# Shaping a minibinder for a polyketide cyclase family protein

The target belongs to the polyketide cyclase / dehydrase and lipid transport family. The site for its 73-residue helical minibinder is a leucine-rich helical stretch, flanked by phenylalanines and a few polar and charged side chains.

Target sequence: MPTVSRTFSVSPPPRVVVEYLKDFANAVEWDPGTQRCTRIDSGAIDVGASWHNVSRIFGFTAELTYTLDTLGDGSIVFVGKNKGSTSVERIYIDAASTGSVITYRNELEMHGLLVLLNPLLKLAFEKLANETEKQLTTVLNRLPIEEKK

Starting binder: MSEEEERRKLKELYEALKRVIKKARRQGDDYAASVFQNTRNMVKDILNGESDDEDLEFIIEFLYLLLERIKKQ

Predicted starting complex, target first:
Amino acid sequence: MPTVSRTFSVSPPPRVVVEYLKDFANAVEWDPGTQRCTRIDSGAIDVGASWHNVSRIFGFTAELTYTLDTLGDGSIVFVGKNKGSTSVERIYIDAASTGSVITYRNELEMHGLLVLLNPLLKLAFEKLANETEKQLTTVLNRLPIEEKK
Amino acid sequence: MSEEEERRKLKELYEALKRVIKKARRQGDDYAASVFQNTRNMVKDILNGESDDEDLEFIIEFLYLLLERIKKQ
């Protein structure tokens, strides 16, 4: 299973970061491949919330349905699925004296004949992960550094 | 890699993808068939000089690795 991981620092405290990242529609702002990411259900964002994601990656277009699987004080897990693949987006947010330290981990499993692509996808993910870290750092550092009580 | 070698490998991939697409359809894996058909169209666009993707060099490297993986089948 191809995986990629990045660890980096941002200025806001963990609760501010979690509030922003738990809304997967915001991925249009920080994920270089995401073209559209639209909430499917309604109401407050909690475990079971879902989004339709349309992404374009190196000339390939993919559509997945993502579900918020885990939402904690410093952890977020999204699981995305379509007919040929399963994606697991894991985001860990730890407190630090300078704000937060984020570990972003992406796992993608292709099914059926698409497994021919699995080793190649790691190369693509490593390239995209550098840009994702840059965009996440930029977007998150625009958020308030102080949580309102 | 020379332009001649690059072009030869892309032509080989173009034909190899035809077999992969047929295999996917025989197995009822229509999503895989669609993805590989789109890949085959991308290879054709590159061979015809009709690709202007800014990541073209990376895409070509990806396509070479795909060809090698298909050949190991």

All structures and outcomes here are computed, with nothing measured at the bench. Mutations are always in the binder, and each design is built from, and compared with, the best design so far.

## 1. A24M, Y31T and A32V

Problem: Binder Tyr31 hydrogen-bonds to target Asn82 and lies against Lys83, Gly84 and Leu114. Ala32 also meets target Leu114, and Ala24 grazes Leu113. What happens when the tyrosine shrinks and both alanines grow?

Solution: The predicted effect is strongly negative, with no reliable placement of the binder. Ring loss or crowding could be responsible.

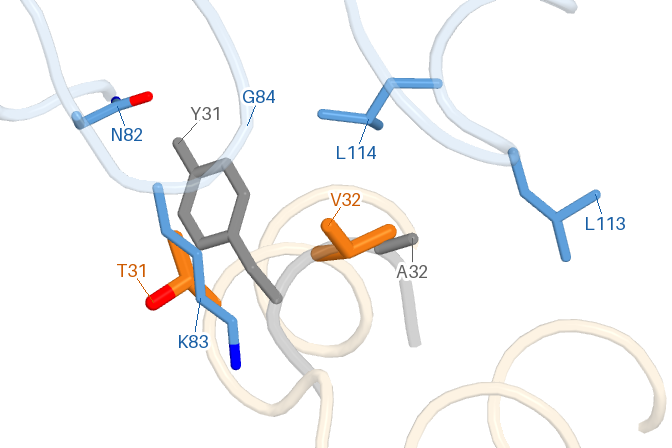
Y31T and A32V beside target Asn82, Lys83 and Leu114, with old side chains gray, new ones orange and target residues blue. Here and below, any dashes link polar atoms that lie close in one sampled model; a bond that most other predictions lack is treated as absent in the text.

## 2. Y31L and L65S

Problem: What if Tyr31, beside target Asn82, becomes leucine, while Leu65, resting on target Leu120, becomes serine?

Solution: The modelled interaction gets weaker. Leu31 keeps target Lys83 and Leu114 but loses Asn82 and Gly84. Ser65 still reaches target Leu120, though a small polar group probably covers it poorly.

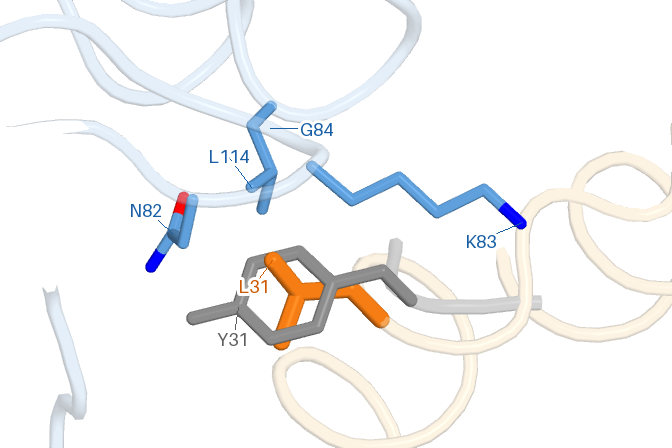
Y31L with target Asn82, Lys83, Gly84 and Leu114.

## 3. R69E and I70L

Problem: In helix 3, Arg69 contacts target Pro119 and hydrogen-bonds to the backbone of target Leu116, which Ile70 only brushes. How does a charge reversal fare alongside a leucine swap?

Solution: The pair is expected to help and is carried forward. Glu69 touches target Leu116 without the hydrogen bond, and Leu70 remains peripheral, so the contacts don't explain the gain.

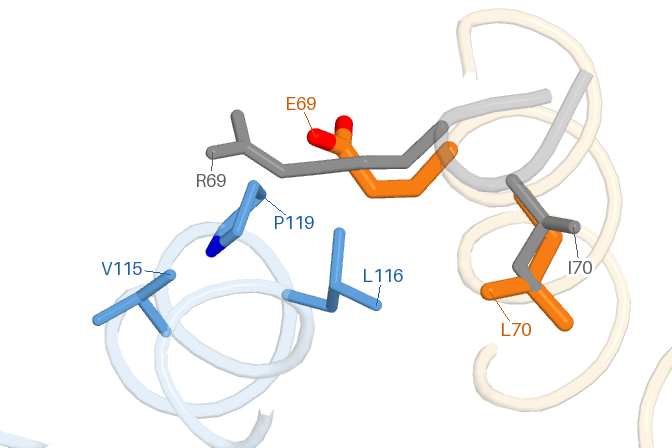
R69E and I70L near target Leu116 and Pro119.

## 4. D29R, F58D and F62M

Problem: Loop residue Asp29 hydrogen-bonds to target Leu113's backbone. In helix 3, binder Phe58 meets the target's Phe58, Leu123, Ala124 and Lys127, while Phe62 meets target Phe60 and Leu120. What does replacing all three do?

Solution: This design is predicted to bind much more tightly and becomes the best design so far. Asp58 and the binder's unchanged Glu61 both form salt bridges with target Lys127. Met62 covers target Phe58, Leu120, Leu123, Ala124 and Lys127, and Arg29 leans on target Leu113. Plausibly, flexible methionine takes over the greasy patch while the acids complement the lysine, but no mutation can be credited alone.

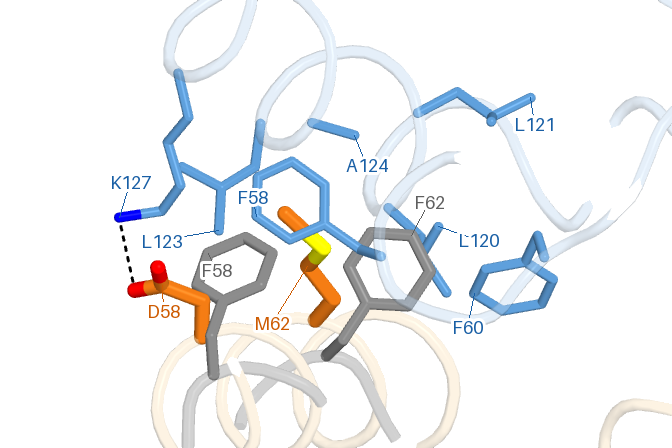
F62M and F58D among target Phe58, Leu120, Leu123 and Lys127.

## 5. K23W, D55I and E69I

Problem: Lys23 touches target Leu113, Asp55 touches target Phe58, and Glu69 meets target Leu116 and Pro119. Do these nonpolar partners prefer nonpolar side chains?

Solution: The combination is expected to hurt badly, and no convincing complex emerges. The charged groups may suit these edge positions better than added grease.

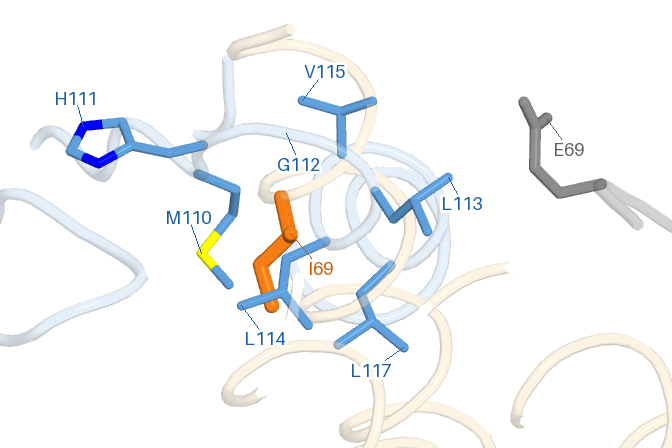
E69I, laid onto the earlier design's pose, with target Leu113, Leu114 and Leu117.

## 6. K23W and D53W

Problem: Lys23 sits against target Leu113, and loop residue Asp53 forms a salt bridge with target Arg56. What do two tryptophans bring?

Solution: Predicted affinity falls sharply. The binder shifts, with Trp23 still on target Leu113 and Trp53 on target Phe58, Leu123, Ala124 and Lys127. The salt bridge is gone, and Trp53 may compete for the patch that helix 3 covers.

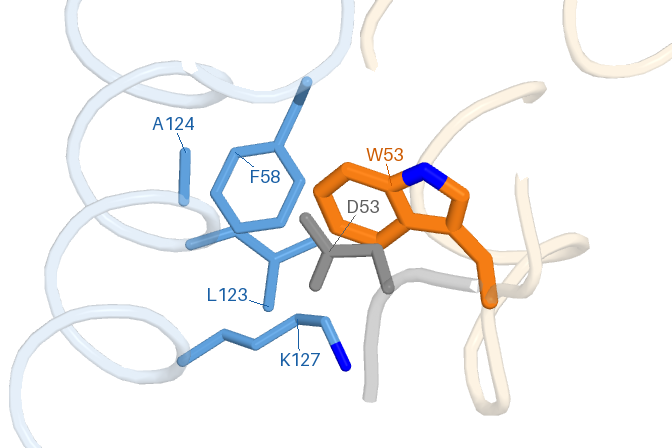
D53W with target Phe58, Leu123 and Lys127, the old binder laid onto the new pose.

## 7. V20M, R29S and F36V

Problem: Phe36, in helix 2, nestles among target Leu113, Leu114, Leu116 and Leu117. Val20 skims target Leu116, and Arg29 meets target Leu113. Can bulk be redistributed here?

Solution: The modelled interaction gets far weaker, leaving the binder's position uncertain. Valine is probably too short to span the leucines, though the other mutations may contribute.

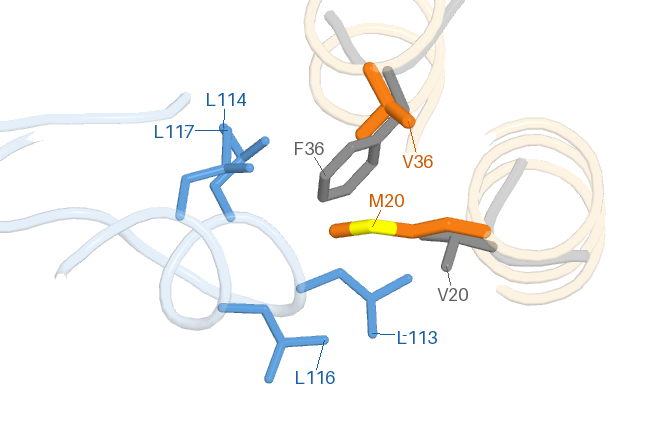
F36V and V20M beside target Leu113, Leu114, Leu116 and Leu117.

## 8. D55N, L56K and E69A

Problem: Asp55 borders target Phe58, Glu69 borders target Leu116 and Pro119, and Leu56 has no consistent partner. What does a less negative binder do?

Solution: Predicted binding is essentially unchanged, and the mutations are not kept. Asn55 retains target Phe58, Ala69 retains target Pro119, and Lys56 stays unengaged. Binder Asp53 loses its salt bridge, suggesting that link is dispensable.

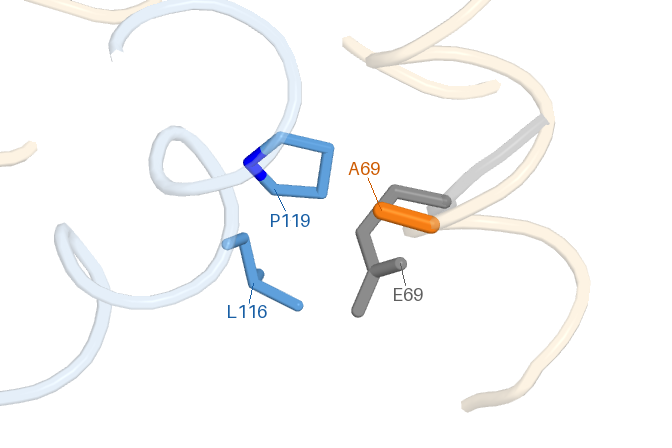
E69A next to target Leu116 and Pro119.

## 9. Q27I and R29M

Problem: Arg29 rests on target Leu113, which Gln27 hardly reaches. Does a greasier rim matter?

Solution: The predicted effect is neutral, so the best design so far stands. Met29 adds target Gly112, while Ile27 stays marginal. Both may be too exposed to bury much surface.

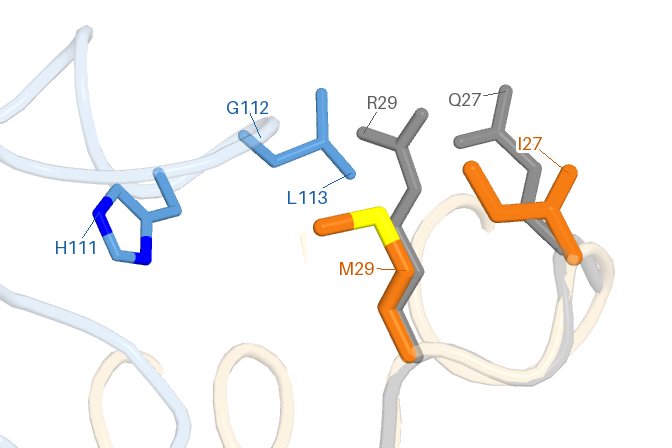
R29M and Q27I near target His111, Gly112 and Leu113.

## 10. V20L and L65A

Problem: Leu65 now spans target Pro119, Leu120 and Leu123, while Val20 grazes target Leu116. What if the first shrinks and the second grows?

Solution: This is expected to reduce affinity greatly. The binder docks differently, with Ala65 on target Phe60 and Leu20 lacking a stable partner. Leu65 likely helps hold helix 3 in position.

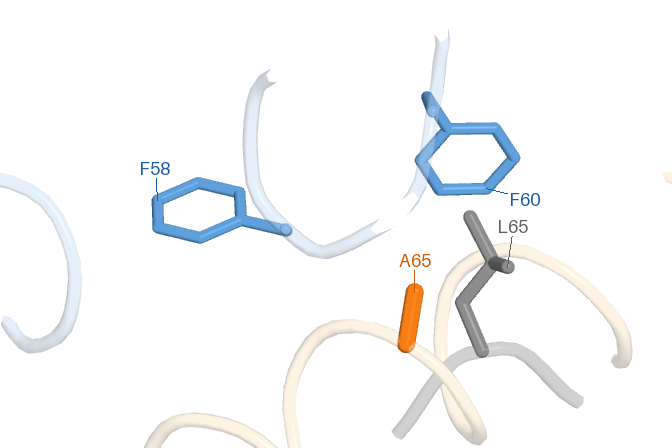
L65A with target Phe58 and Phe60, the old binder laid onto the new pose.

## 11. Q27K and F36A

Problem: Phe36 fills the target's leucine cluster, and Gln27 brushes target Leu113. How do alanine and lysine compare in their places?

Solution: The design is predicted to bind far more weakly, with no trustworthy pose. Since Gln27 has so little contact, the missing ring is the likelier cause.

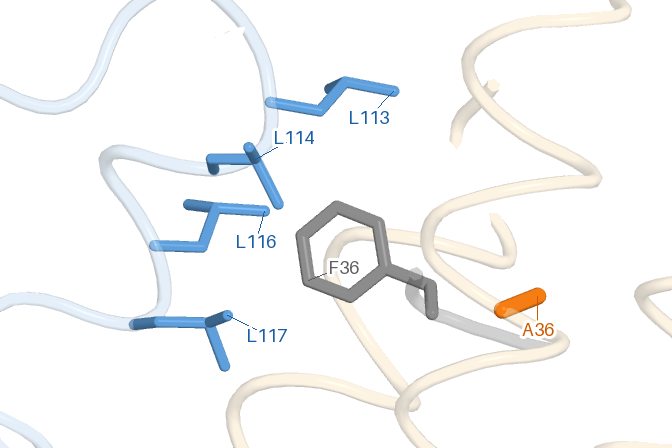
F36A amid target Leu113, Leu114, Leu116 and Leu117.

## 12. Y31K, M42Y and L63V

Problem: Tyr31 hydrogen-bonds to target Asn82, Met42 lies on target Gly59 and Phe60, and Leu63 skims target Leu120. Can helix 2 carry its tyrosine at position 42 instead?

Solution: A large loss of affinity is predicted, and the binder finds no clear seat. Lys31 may repel target Lys83, or Tyr42 may crowd its neighbours.

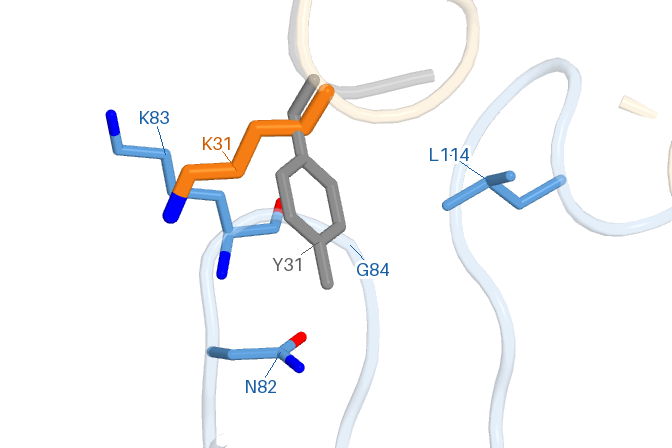
Y31K, laid onto the earlier design's pose, with target Asn82, Lys83 and Leu114.

## 13. T39I and D55H

Problem: Thr39 touches target Phe60, and Asp55 touches target Phe58. How do these rings respond to larger neighbours?

Solution: The modelled interaction holds about level, and neither mutation is kept. Ile39 adds target Leu117 and His55 stays on target Phe58, so both positions seem tolerant.

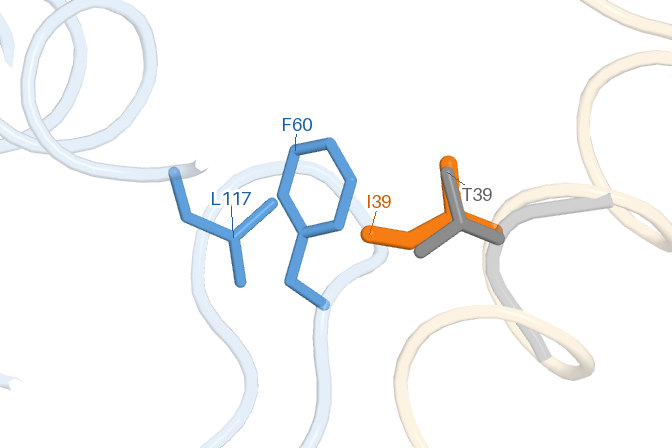
T39I beside target Phe60 and Leu117.

## 14. E61I and E69F

Problem: Glu61 pairs with target Lys127 and touches Leu123, while Glu69 lies by target Leu116 and Pro119. What if both acids turn hydrophobic?

Solution: The predicted effect is heavily negative. In a different pose, Ile61 has no lasting contact and Phe69 lands on target Phe58, Ala124 and Lys127. Losing the salt bridge or adding a sticky ring may favor this rearrangement.

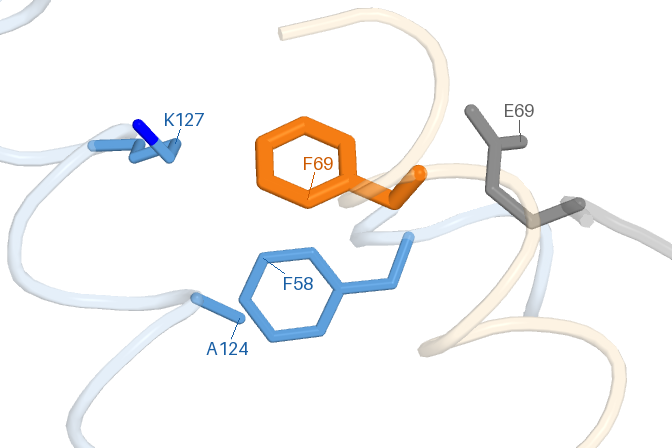
E69F with target Phe58, Ala124 and Lys127, the old binder laid onto the new pose.

## 15. A32V, M42V and L66V

Problem: Ala32 meets target Leu114, Met42 meets target Gly59 and Phe60, and Leu66 meets target Leu117 and Leu120. Can valine serve at all three?

Solution: These mutations are expected to hurt severely, and the complex cannot be modelled with confidence. Valine suits helices poorly, and may be too wide at 32 and too short elsewhere.

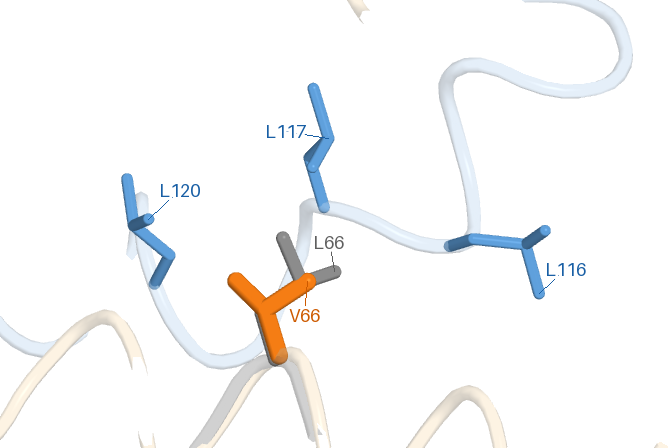
L66V near target Leu116, Leu117 and Leu120.

## 16. D55N and L65A

Problem: Asp55 adjoins target Phe58, and Leu65 covers target Pro119, Leu120 and Leu123. What follows from neutralizing one and trimming the other?

Solution: Modelled binding becomes much weaker. The binder again repositions, with Ala65 on target Phe60 and Asn55 disengaged. D55N is tolerated in design 8, which points to L65A.

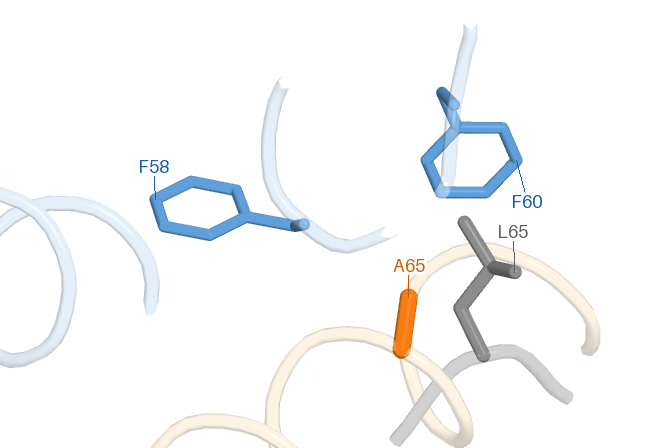
L65A beside target Phe58 and Phe60, the old binder laid onto the new pose.

## 17. Y31F and T39I

Problem: Tyr31 hydrogen-bonds to target Asn82, and Thr39 sits on target Phe60. Do their hydroxyls matter?

Solution: Little change in affinity is expected, and the mutations are not kept. Phe31 covers target Asn82, Lys83, Gly84 and Leu114, while Ile39 again adds target Leu117. The ring at 31 apparently matters more than its hydrogen bond.

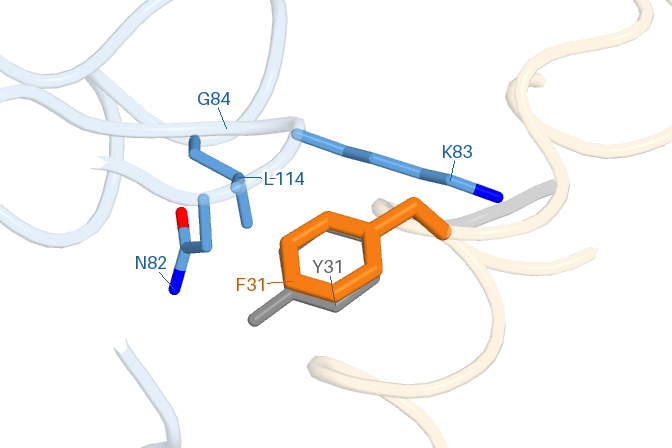
Y31F with target Asn82, Lys83, Gly84 and Leu114.

## The overall best

Design 4, carrying D29R, F58D, F62M, R69E and I70L, has a confidently modelled interface and is predicted to bind far more tightly than the start.

Its sequence: MSEEEERRKLKELYEALKRVIKKARRQGRDYAASVFQNTRNMVKDILNGESDDEDLEDIIEMLYLLLEELKKQ

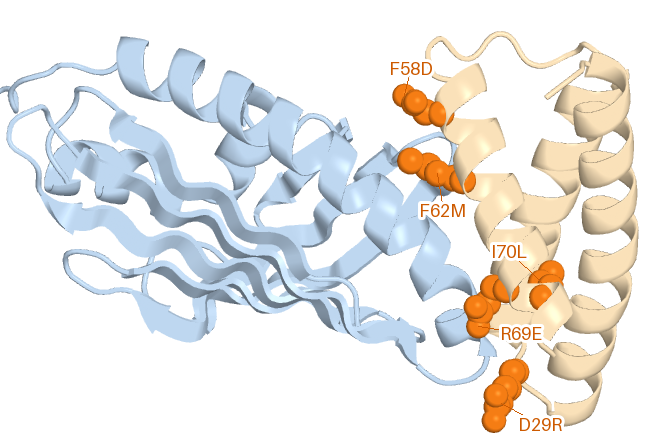
The whole final complex, with the target pale blue, the binder pale orange and side chains that differ from the start as orange spheres.

## What this target wants

The predictions favor a hydrophobic face with a polar rim, though every design changes several positions, so individual roles are inferred. On binder helix 2, they favor an aromatic ring at 31, Phe36 in the target's leucine cluster, and probably small Ala32 and flexible Met42. On helix 3, they favor Met62, Leu65 and Leu66 around target Leu120, with acids at 58 and 61 facing target Lys127.

Binder positions 27, 29, 39 and 55 accept some variation without predicted gain. The predictions argue against shrinking 31, 36 or 65, and against bulky hydrophobic residues at 23, 53, 61 or 69, which accompany altered or uncertain poses.